# Fitting a two-helix minibinder to MgrA

MgrA is a bacterial transcriptional regulator of the helix-turn-helix type. The site in question is a long, mostly helical surface where hydrophobic patches alternate with polar and charged side chains. The binder, 63 residues long, lays two helices along it.

Target sequence: MANKQKVYDANFSLRDKAAVLVGCTAQEIANFVERQLKDLDVSREQLGVLHYLDTATTDKMTVNDLRKTLIDDSPNVSRMLNKMVDKGLVRKERQADDQRVVYISLTEKGRQLHGQADQRITGHNLRLSEKDCKTLIELLMKM

Starting binder: MPLSIYDFLDEAEEAQQEFMRRLDEVLESGDLSPESFHQVAQLALRIMQAFRRLVRRYIREQQ

Modelled complex:
Amino acid sequence: MANKQKVYDANFSLRDKAAVLVGCTAQEIANFVERQLKDLDVSREQLGVLHYLDTATTDKMTVNDLRKTLIDDSPNVSRMLNKMVDKGLVRKERQADDQRVVYISLTEKGRQLHGQADQRITGHNLRLSEKDCKTLIELLMKM
Amino acid sequence: MPLSIYDFLDEAEEAQQEFMRRLDEVLESGDLSPESFHQVAQLALRIMQAFRRLVRRYIREQQ
């Protein structure tokens, strides 16, 4: 807020002010998201995995499929998944007829945590009317 | 796989940090020259470029 007012009051071009204010607003939204997630005891990467599992068309997927989806084949994915199992957010199962295949599925706790995070983030209020939101969208599409 | 706000925040993190660092520097020092402010505006546009890269990558992977 204070930075936005200093930018607004400065005697600079309208185009540069608009660009800088868009950047300021983006930072405010990022800060809001960070604050909403801080007390959920989950990293942003872990929430991404929960989101993918909760929106997938199947109720489980293989660890290899998850690596491909995250475009991340490092051992960090396996370590992250083990931490999520320890937190009770996901479950690992070996395929009954091929124990080299490992499935990951969402637990009820994991589904609830994702729902909580999603609900908190969609509650962001831009303090704009619907008419003003429509105008803002039209302007952003021109940029 | 649908994009989420988490993907956008990850993609833009470096650009957002650079933008905020430079904006704070300009506002704190009182260096409000048109050149310094235009530089901050260019950094803000890099955040938009990061979002565009993410969307383009997502569309490519859906093919």

Every structure and outcome here is computed, and none has been checked by experiment. Each round mutates the working design, the best binder so far, and is compared with it.

## Helix 2 and the ends of helix 1

Round 1 pairs F37I with H38Y, and predicted binding is reduced. In the starting binder, Phe37 nestles among the target's Val7, Phe12, Asp16, Lys17 and Val20, while His38 hydrogen-bonds to target Asp16. The variant cannot be placed reliably, so its contacts are unknown. Isoleucine may be too small for that pocket, or tyrosine a poor partner for the aspartate.

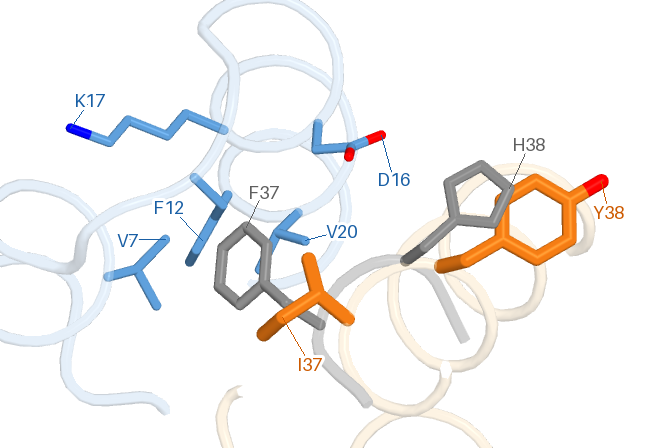
F37I and H38Y near target Val7, Phe12, Asp16, Lys17 and Val20, with old side chains gray, new ones orange and target residues blue. In every panel, a dashed line is a polar contact in that particular model; the text goes by what most predictions agree on, which may be fewer bonds.

Round 2 tries L9I and D24A, which leave predicted binding essentially unchanged. At binder position 9, isoleucine keeps leucine's contacts with target Val33 and Arg44 but misses Ala30. Binder Asp24 only grazes target Asn3, and alanine finds no lasting partner. These small losses appear tolerable, and the starting binder remains the working design.

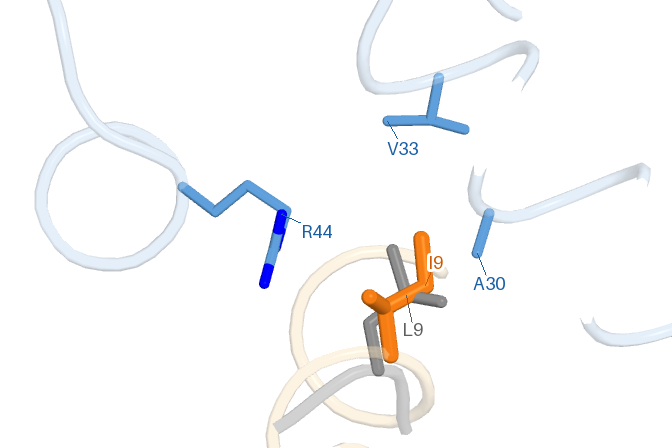
L9I beside target Ala30, Val33 and Arg44.

In round 3, I5Q and L27A are predicted to destabilize the complex. Binder Ile5 sits at the fringe of target Val33 and Ile121, and binder Leu27 rests against target Asn3 and Lys6. Both mutations remove hydrophobic surface, a plausible cost, but the variant's position is too uncertain to say which matters.

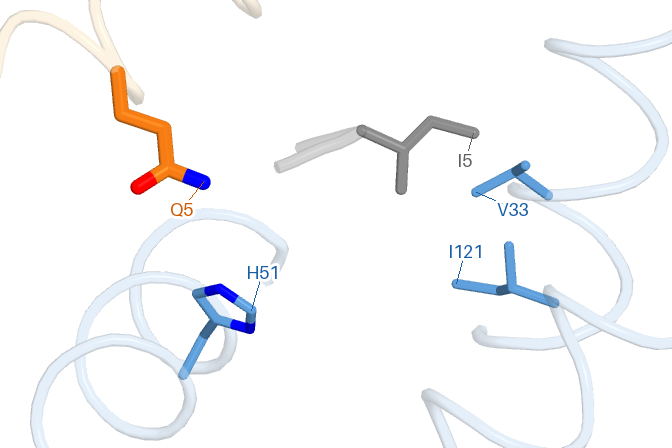
I5Q, laid onto the earlier design's pose, with target Val33, His51 and Ile121.

## The binder's N-terminus

Round 4 makes M1N, with no appreciable change in predicted binding. In the binder's opening loop, Met1 lies against target Tyr52 and Thr69. Asparagine gives up Thr69 but stays on Tyr52 and hydrogen-bonds to its backbone, apparently an even trade. The mutation is not kept.

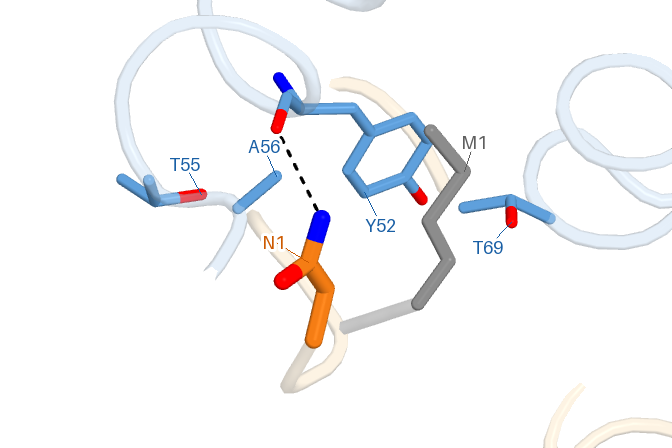
M1N among target Tyr52, Thr55, Ala56 and Thr69.

M1F and S4N, in round 5, also perform on a par with the working design in silico. The binder's new Phe1 makes no consistent contact. Its Asn4 keeps serine's contact with target His51, reaches Gly48 and Tyr52, and hydrogen-bonds to the Gly48 backbone. Elsewhere, binder Tyr6 gains a hydrogen bond to target Asp118. Gains and losses may cancel, and neither mutation carries forward.

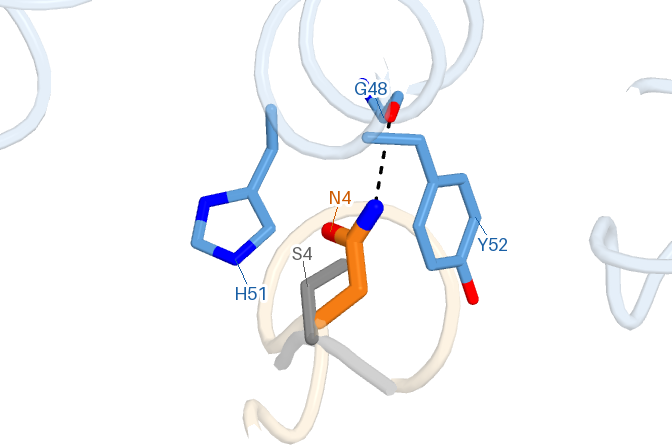
S4N with target Gly48, His51 and Tyr52.

## Around the target's Asp16 and Val20

Round 6 combines L27Y and A41R for a large predicted loss. Binder Leu27 meets target Asn3 and Lys6, and binder Ala41 sits directly against target Asp16. Arginine might seem a natural partner for an aspartate, but a spot that fits a methyl group may have no room for it. That is only an inference, since no trustworthy arrangement emerges and Tyr27 could also contribute.

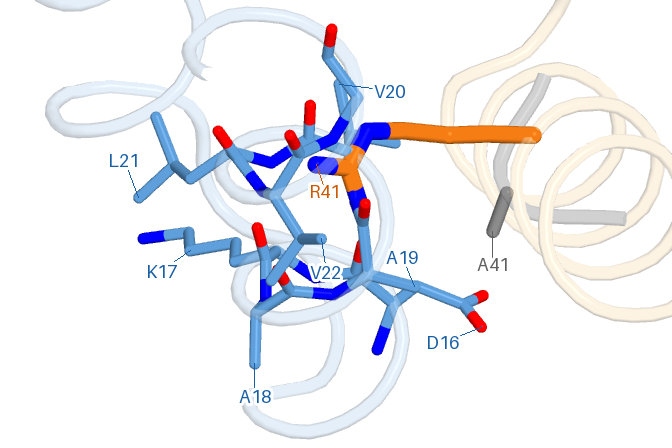
A41R, laid onto the earlier design's pose, beside the target stretch from Asp16 to Gly23.

The round 7 variant, I5L with F19V, underperforms in silico. Binder Phe19 covers target Val20, Gly23 and Cys24, where the missing side chain of glycine leaves space for a ring. Valine probably cannot fill that space. The variant's placement is uncertain, though, and the change at the binder's peripheral Ile5 may share the blame.

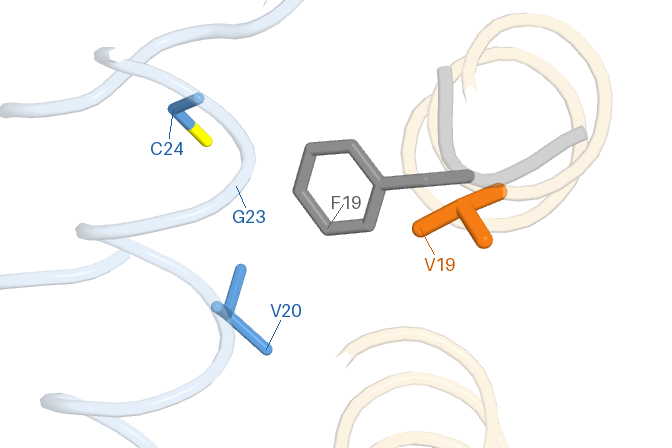
F19V near target Val20, Gly23 and Cys24.

## The start of helix 1 and the loop before it

Round 8 introduces P2E and D10N, and predicted binding is greatly improved. Binder Pro2 only brushes target His51 and Thr55, whereas Glu2 hydrogen-bonds to His51 through its backbone. Binder Asp10 forms a salt bridge with target Arg44. Asn10 replaces it with hydrogen bonds to both the side chain and backbone of Arg44, and also touches target Glu45.

A neutral amide may suit this spot because it can engage the arginine without repelling the neighboring glutamate. The two mutations are not tested separately, so they share the credit, and both enter the working design.

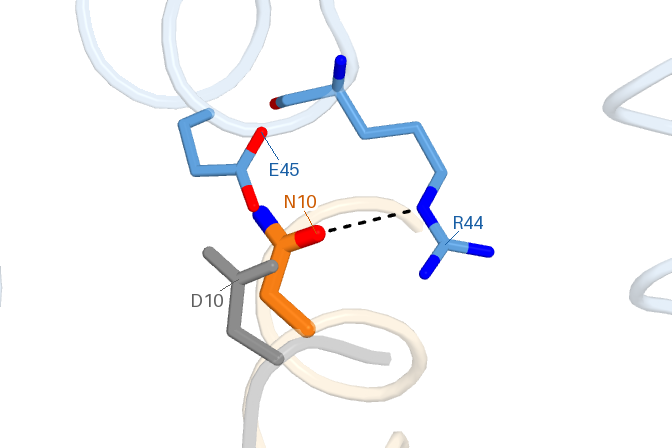
D10N beside target Arg44 and Glu45.

Round 9 adds M1P, which is predicted to stabilize the complex. By now binder Met1 touches target Tyr52, Met61 and Thr69, while proline touches Tyr52 and Ala56. The contacts alone do not explain the gain, although a rigid ring might steady the end of the chain. Pro1 is kept.

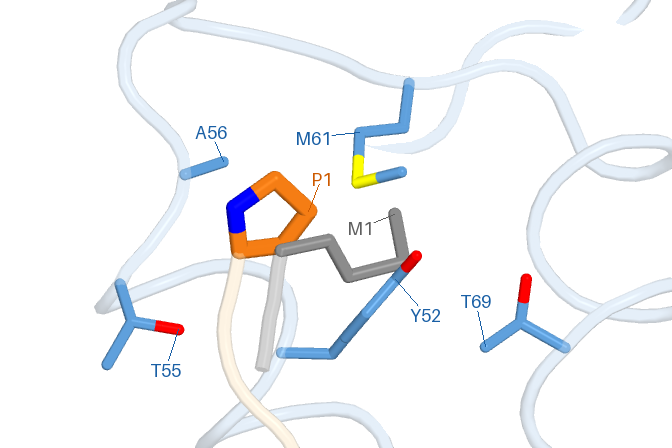
M1P with target Tyr52, Thr55, Ala56, Met61 and Thr69.

## Along both helices

M20A and F37I make up round 10 and bring a predicted loss. Binder Ala20 still touches target Gln27, as methionine does. Binder Ile37 holds on to target Phe12 and Asp16 but no longer reaches Val7, Lys17 or Val20. Binder Gln16 also loses its hydrogen bond to the backbone of target Gly23. An underfilled pocket at position 37 would fit both this result and round 1, though neither isolates F37I.

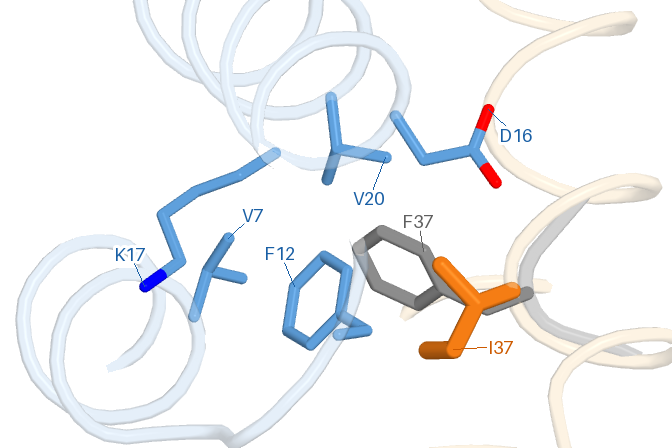
F37I among target Val7, Phe12, Asp16, Lys17 and Val20.

Round 11, L3A with R52L, sharply reduces predicted binding. Binder Leu3 makes only glancing contact with target His51, Thr69 and Leu70. Binder Arg52 hydrogen-bonds to the backbone of Met143, the last residue of the target chain, which a leucine side chain cannot do. Either loss could matter, and the variant yields no dependable structure of the complex to tell them apart.

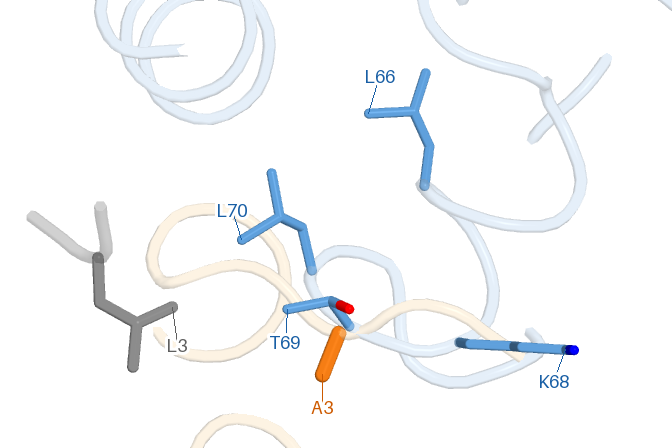
L3A, laid onto the earlier design's pose, with target Leu66, Lys68, Thr69 and Leu70.

Round 12 tests Q16K alone, and it is predicted to destabilize the complex severely. Binder Gln16 lies against target Ala26 and Gln27, hydrogen-bonding to Gln27 and to the Gly23 backbone. Lysine loses all of this and brings a positive charge near target Arg44, which in turn loses its contact with binder Leu9 and a hydrogen bond to binder Asn10. The site seems to need an amide, able both to donate and to accept hydrogen bonds.

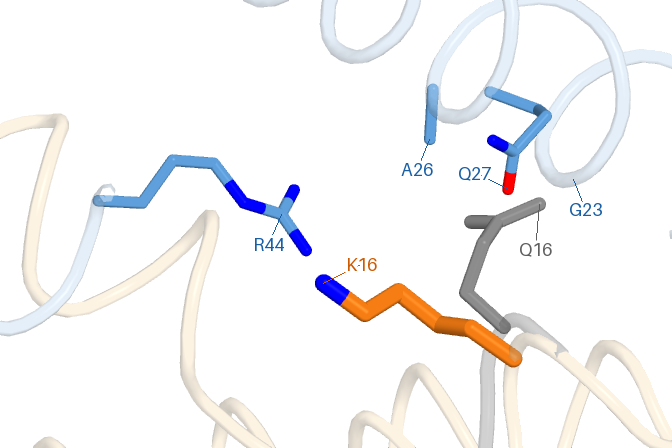
Q16K with target Gly23, Ala26, Gln27 and Arg44.

With L23I and R57H, round 13 underperforms by a wide margin in silico. Binder Leu23 rests on target Val20, which isoleucine only skims. Binder Arg57 hydrogen-bonds to the backbone of both Lys68 and Thr69 in the target. The shorter histidine keeps only the Lys68 bond and leans on target Ile71. Binder Asp24 also loses a hydrogen bond to target Asn3. Looser packing and shorter reach may both contribute.

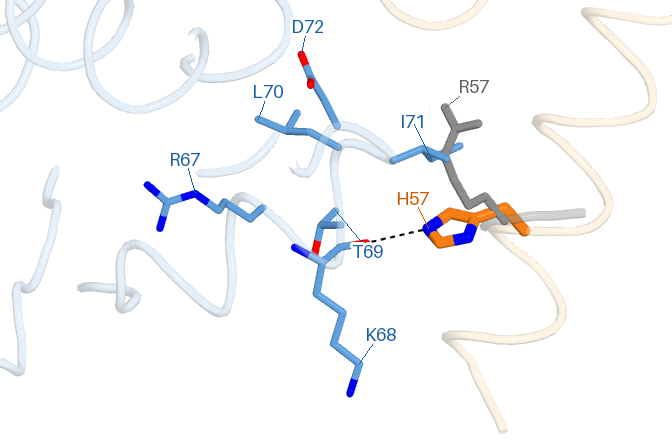
R57H along the target stretch from Arg67 to Asp72.

## The target's Tyr52 and Phe12 patches

Round 14 brings D7M and Y58F, and the result is a predicted gain. Binder Asp7 touches target Leu70, while methionine spans both Leu70 and Tyr52, a more natural match for two largely nonpolar side chains. Binder Phe58 keeps tyrosine's contacts with target Tyr52 and Thr69 without the hydroxyl. Elsewhere, binder Tyr6 hydrogen-bonds to target Asp118, and binder Met48 meets target Val22. A more hydrophobic patch plausibly helps, though the credit cannot be divided. Both mutations join the working design.

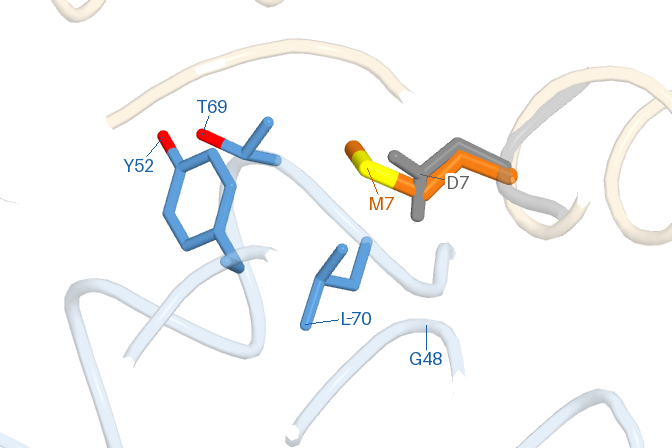
D7M near target Gly48, Tyr52, Thr69 and Leu70.

In round 15, F37Y and F58L lead to a steep drop in predicted binding. Binder Tyr37 touches only target Asn11 and Phe12, abandoning Val7, Asp16, Lys17 and Val20, perhaps because the pocket cannot accommodate a hydroxyl. The binder's nearby Leu32 and His38 lose packing contacts too. Binder Leu58 keeps target Thr69 but lets go of Tyr52. Two aromatic contacts are disturbed at once, so neither can be singled out.

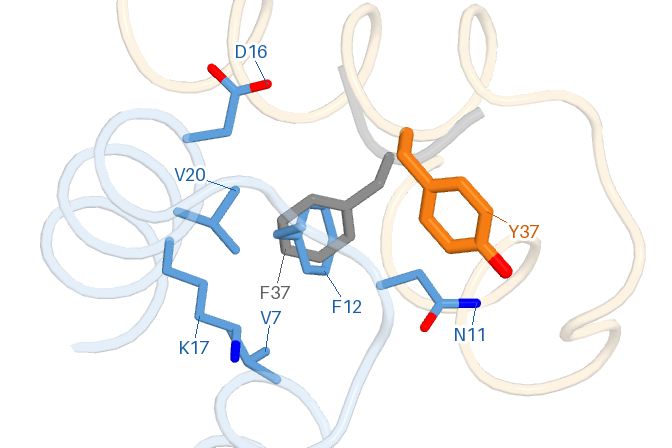
F37Y with target Val7, Asn11, Phe12, Asp16, Lys17 and Val20.

Round 16 makes L27F by itself, and predicted binding stays about level. Binder Leu27 now touches only target Asn3, whereas phenylalanine reaches Ala2, Lys6 and Val7. Binder Ala44 meanwhile slips off target Ala19. This edge of the site evidently has room for a ring but offers little reward for one, and leucine stays.

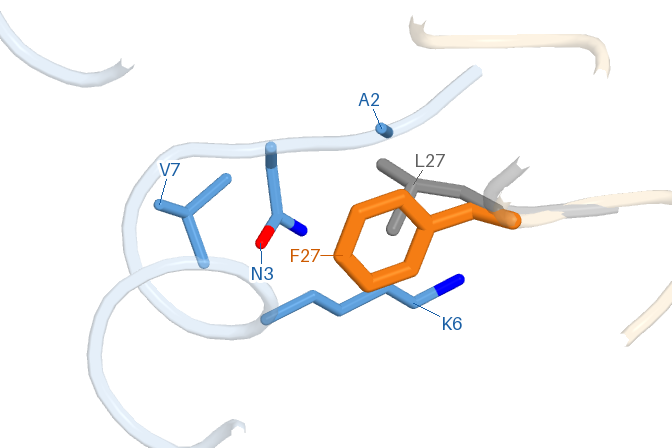
L27F beside target Ala2, Asn3, Lys6 and Val7.

Round 17 combines Q16K with L27F, and predicted binding is reduced. Binder Phe27 spreads further, adding target Ala10 and Phe12. Binder Lys16 only grazes target Gln27 and makes neither of glutamine's hydrogen bonds. Since L27F alone is neutral, lysine is the likely cause. No close approach to target Arg44 appears this time, so the loss of glutamine's contacts is the explanation that fits both lysine variants.

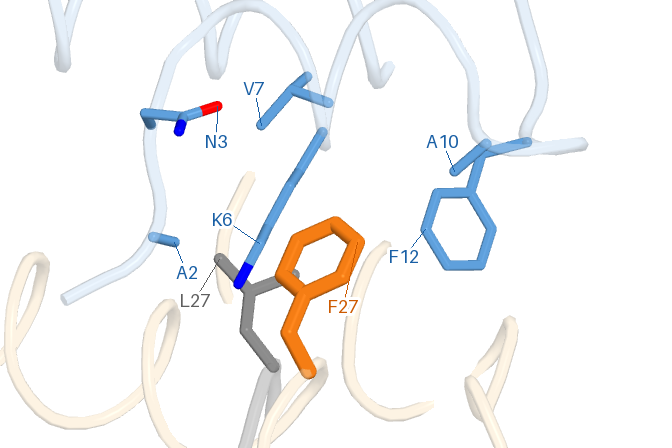
L27F with target Ala2, Asn3, Lys6, Val7, Ala10 and Phe12.

## The complex as a whole

The best design is the one from round 14, carrying M1P, P2E, D7M, D10N and Y58F. It far outperforms the starting binder in silico, and its interface is predicted with confidence.

Final binder: PELSIYMFLNEAEEAQQEFMRRLDEVLESGDLSPESFHQVAQLALRIMQAFRRLVRRFIREQQ

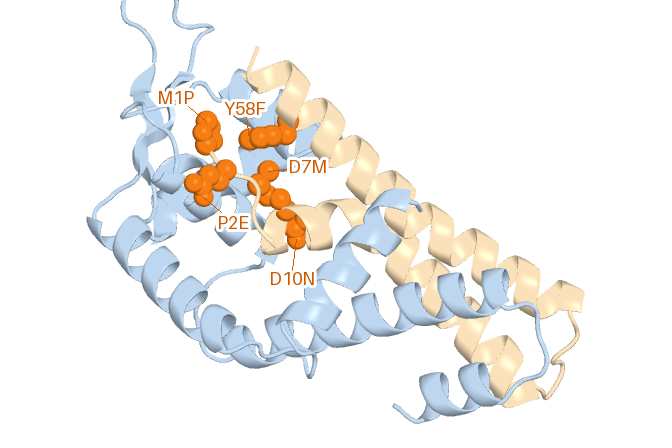
The final complex, with the target pale blue, the binder pale orange and the side chains that differ from the start as orange spheres.

## What MgrA wants from a binder

The predictions favor neutral amides along the polar middle of the site. Binder Gln16, bonded to target Gly23 and Gln27, has the most direct support. Binder Asn10, introduced together with Glu2, fits beside target Arg44 and Glu45, while binder Glu13 supplies a salt bridge to that arginine.

On either side, they favor well-fitted nonpolar groups. Binder Phe37 fills the pocket between target Phe12 and Val20, and binder Phe19 and Leu23 also cover Val20. Binder Pro1, Met7 and Phe58 gather around target Tyr52. Long arginines at binder positions 52 and 57 reach the target's backbone and look worth keeping, though the evidence for them, as for most of these residues, comes from paired mutations.

The clearest thing to avoid is lysine at binder position 16. The predictions also caution against isoleucine or tyrosine at 37, smaller side chains at 19 and 58, and arginine at 41. Binder positions 1, 4, 9, 24 and 27 tolerate some variation, but extra contacts at these edges do not by themselves improve predicted binding.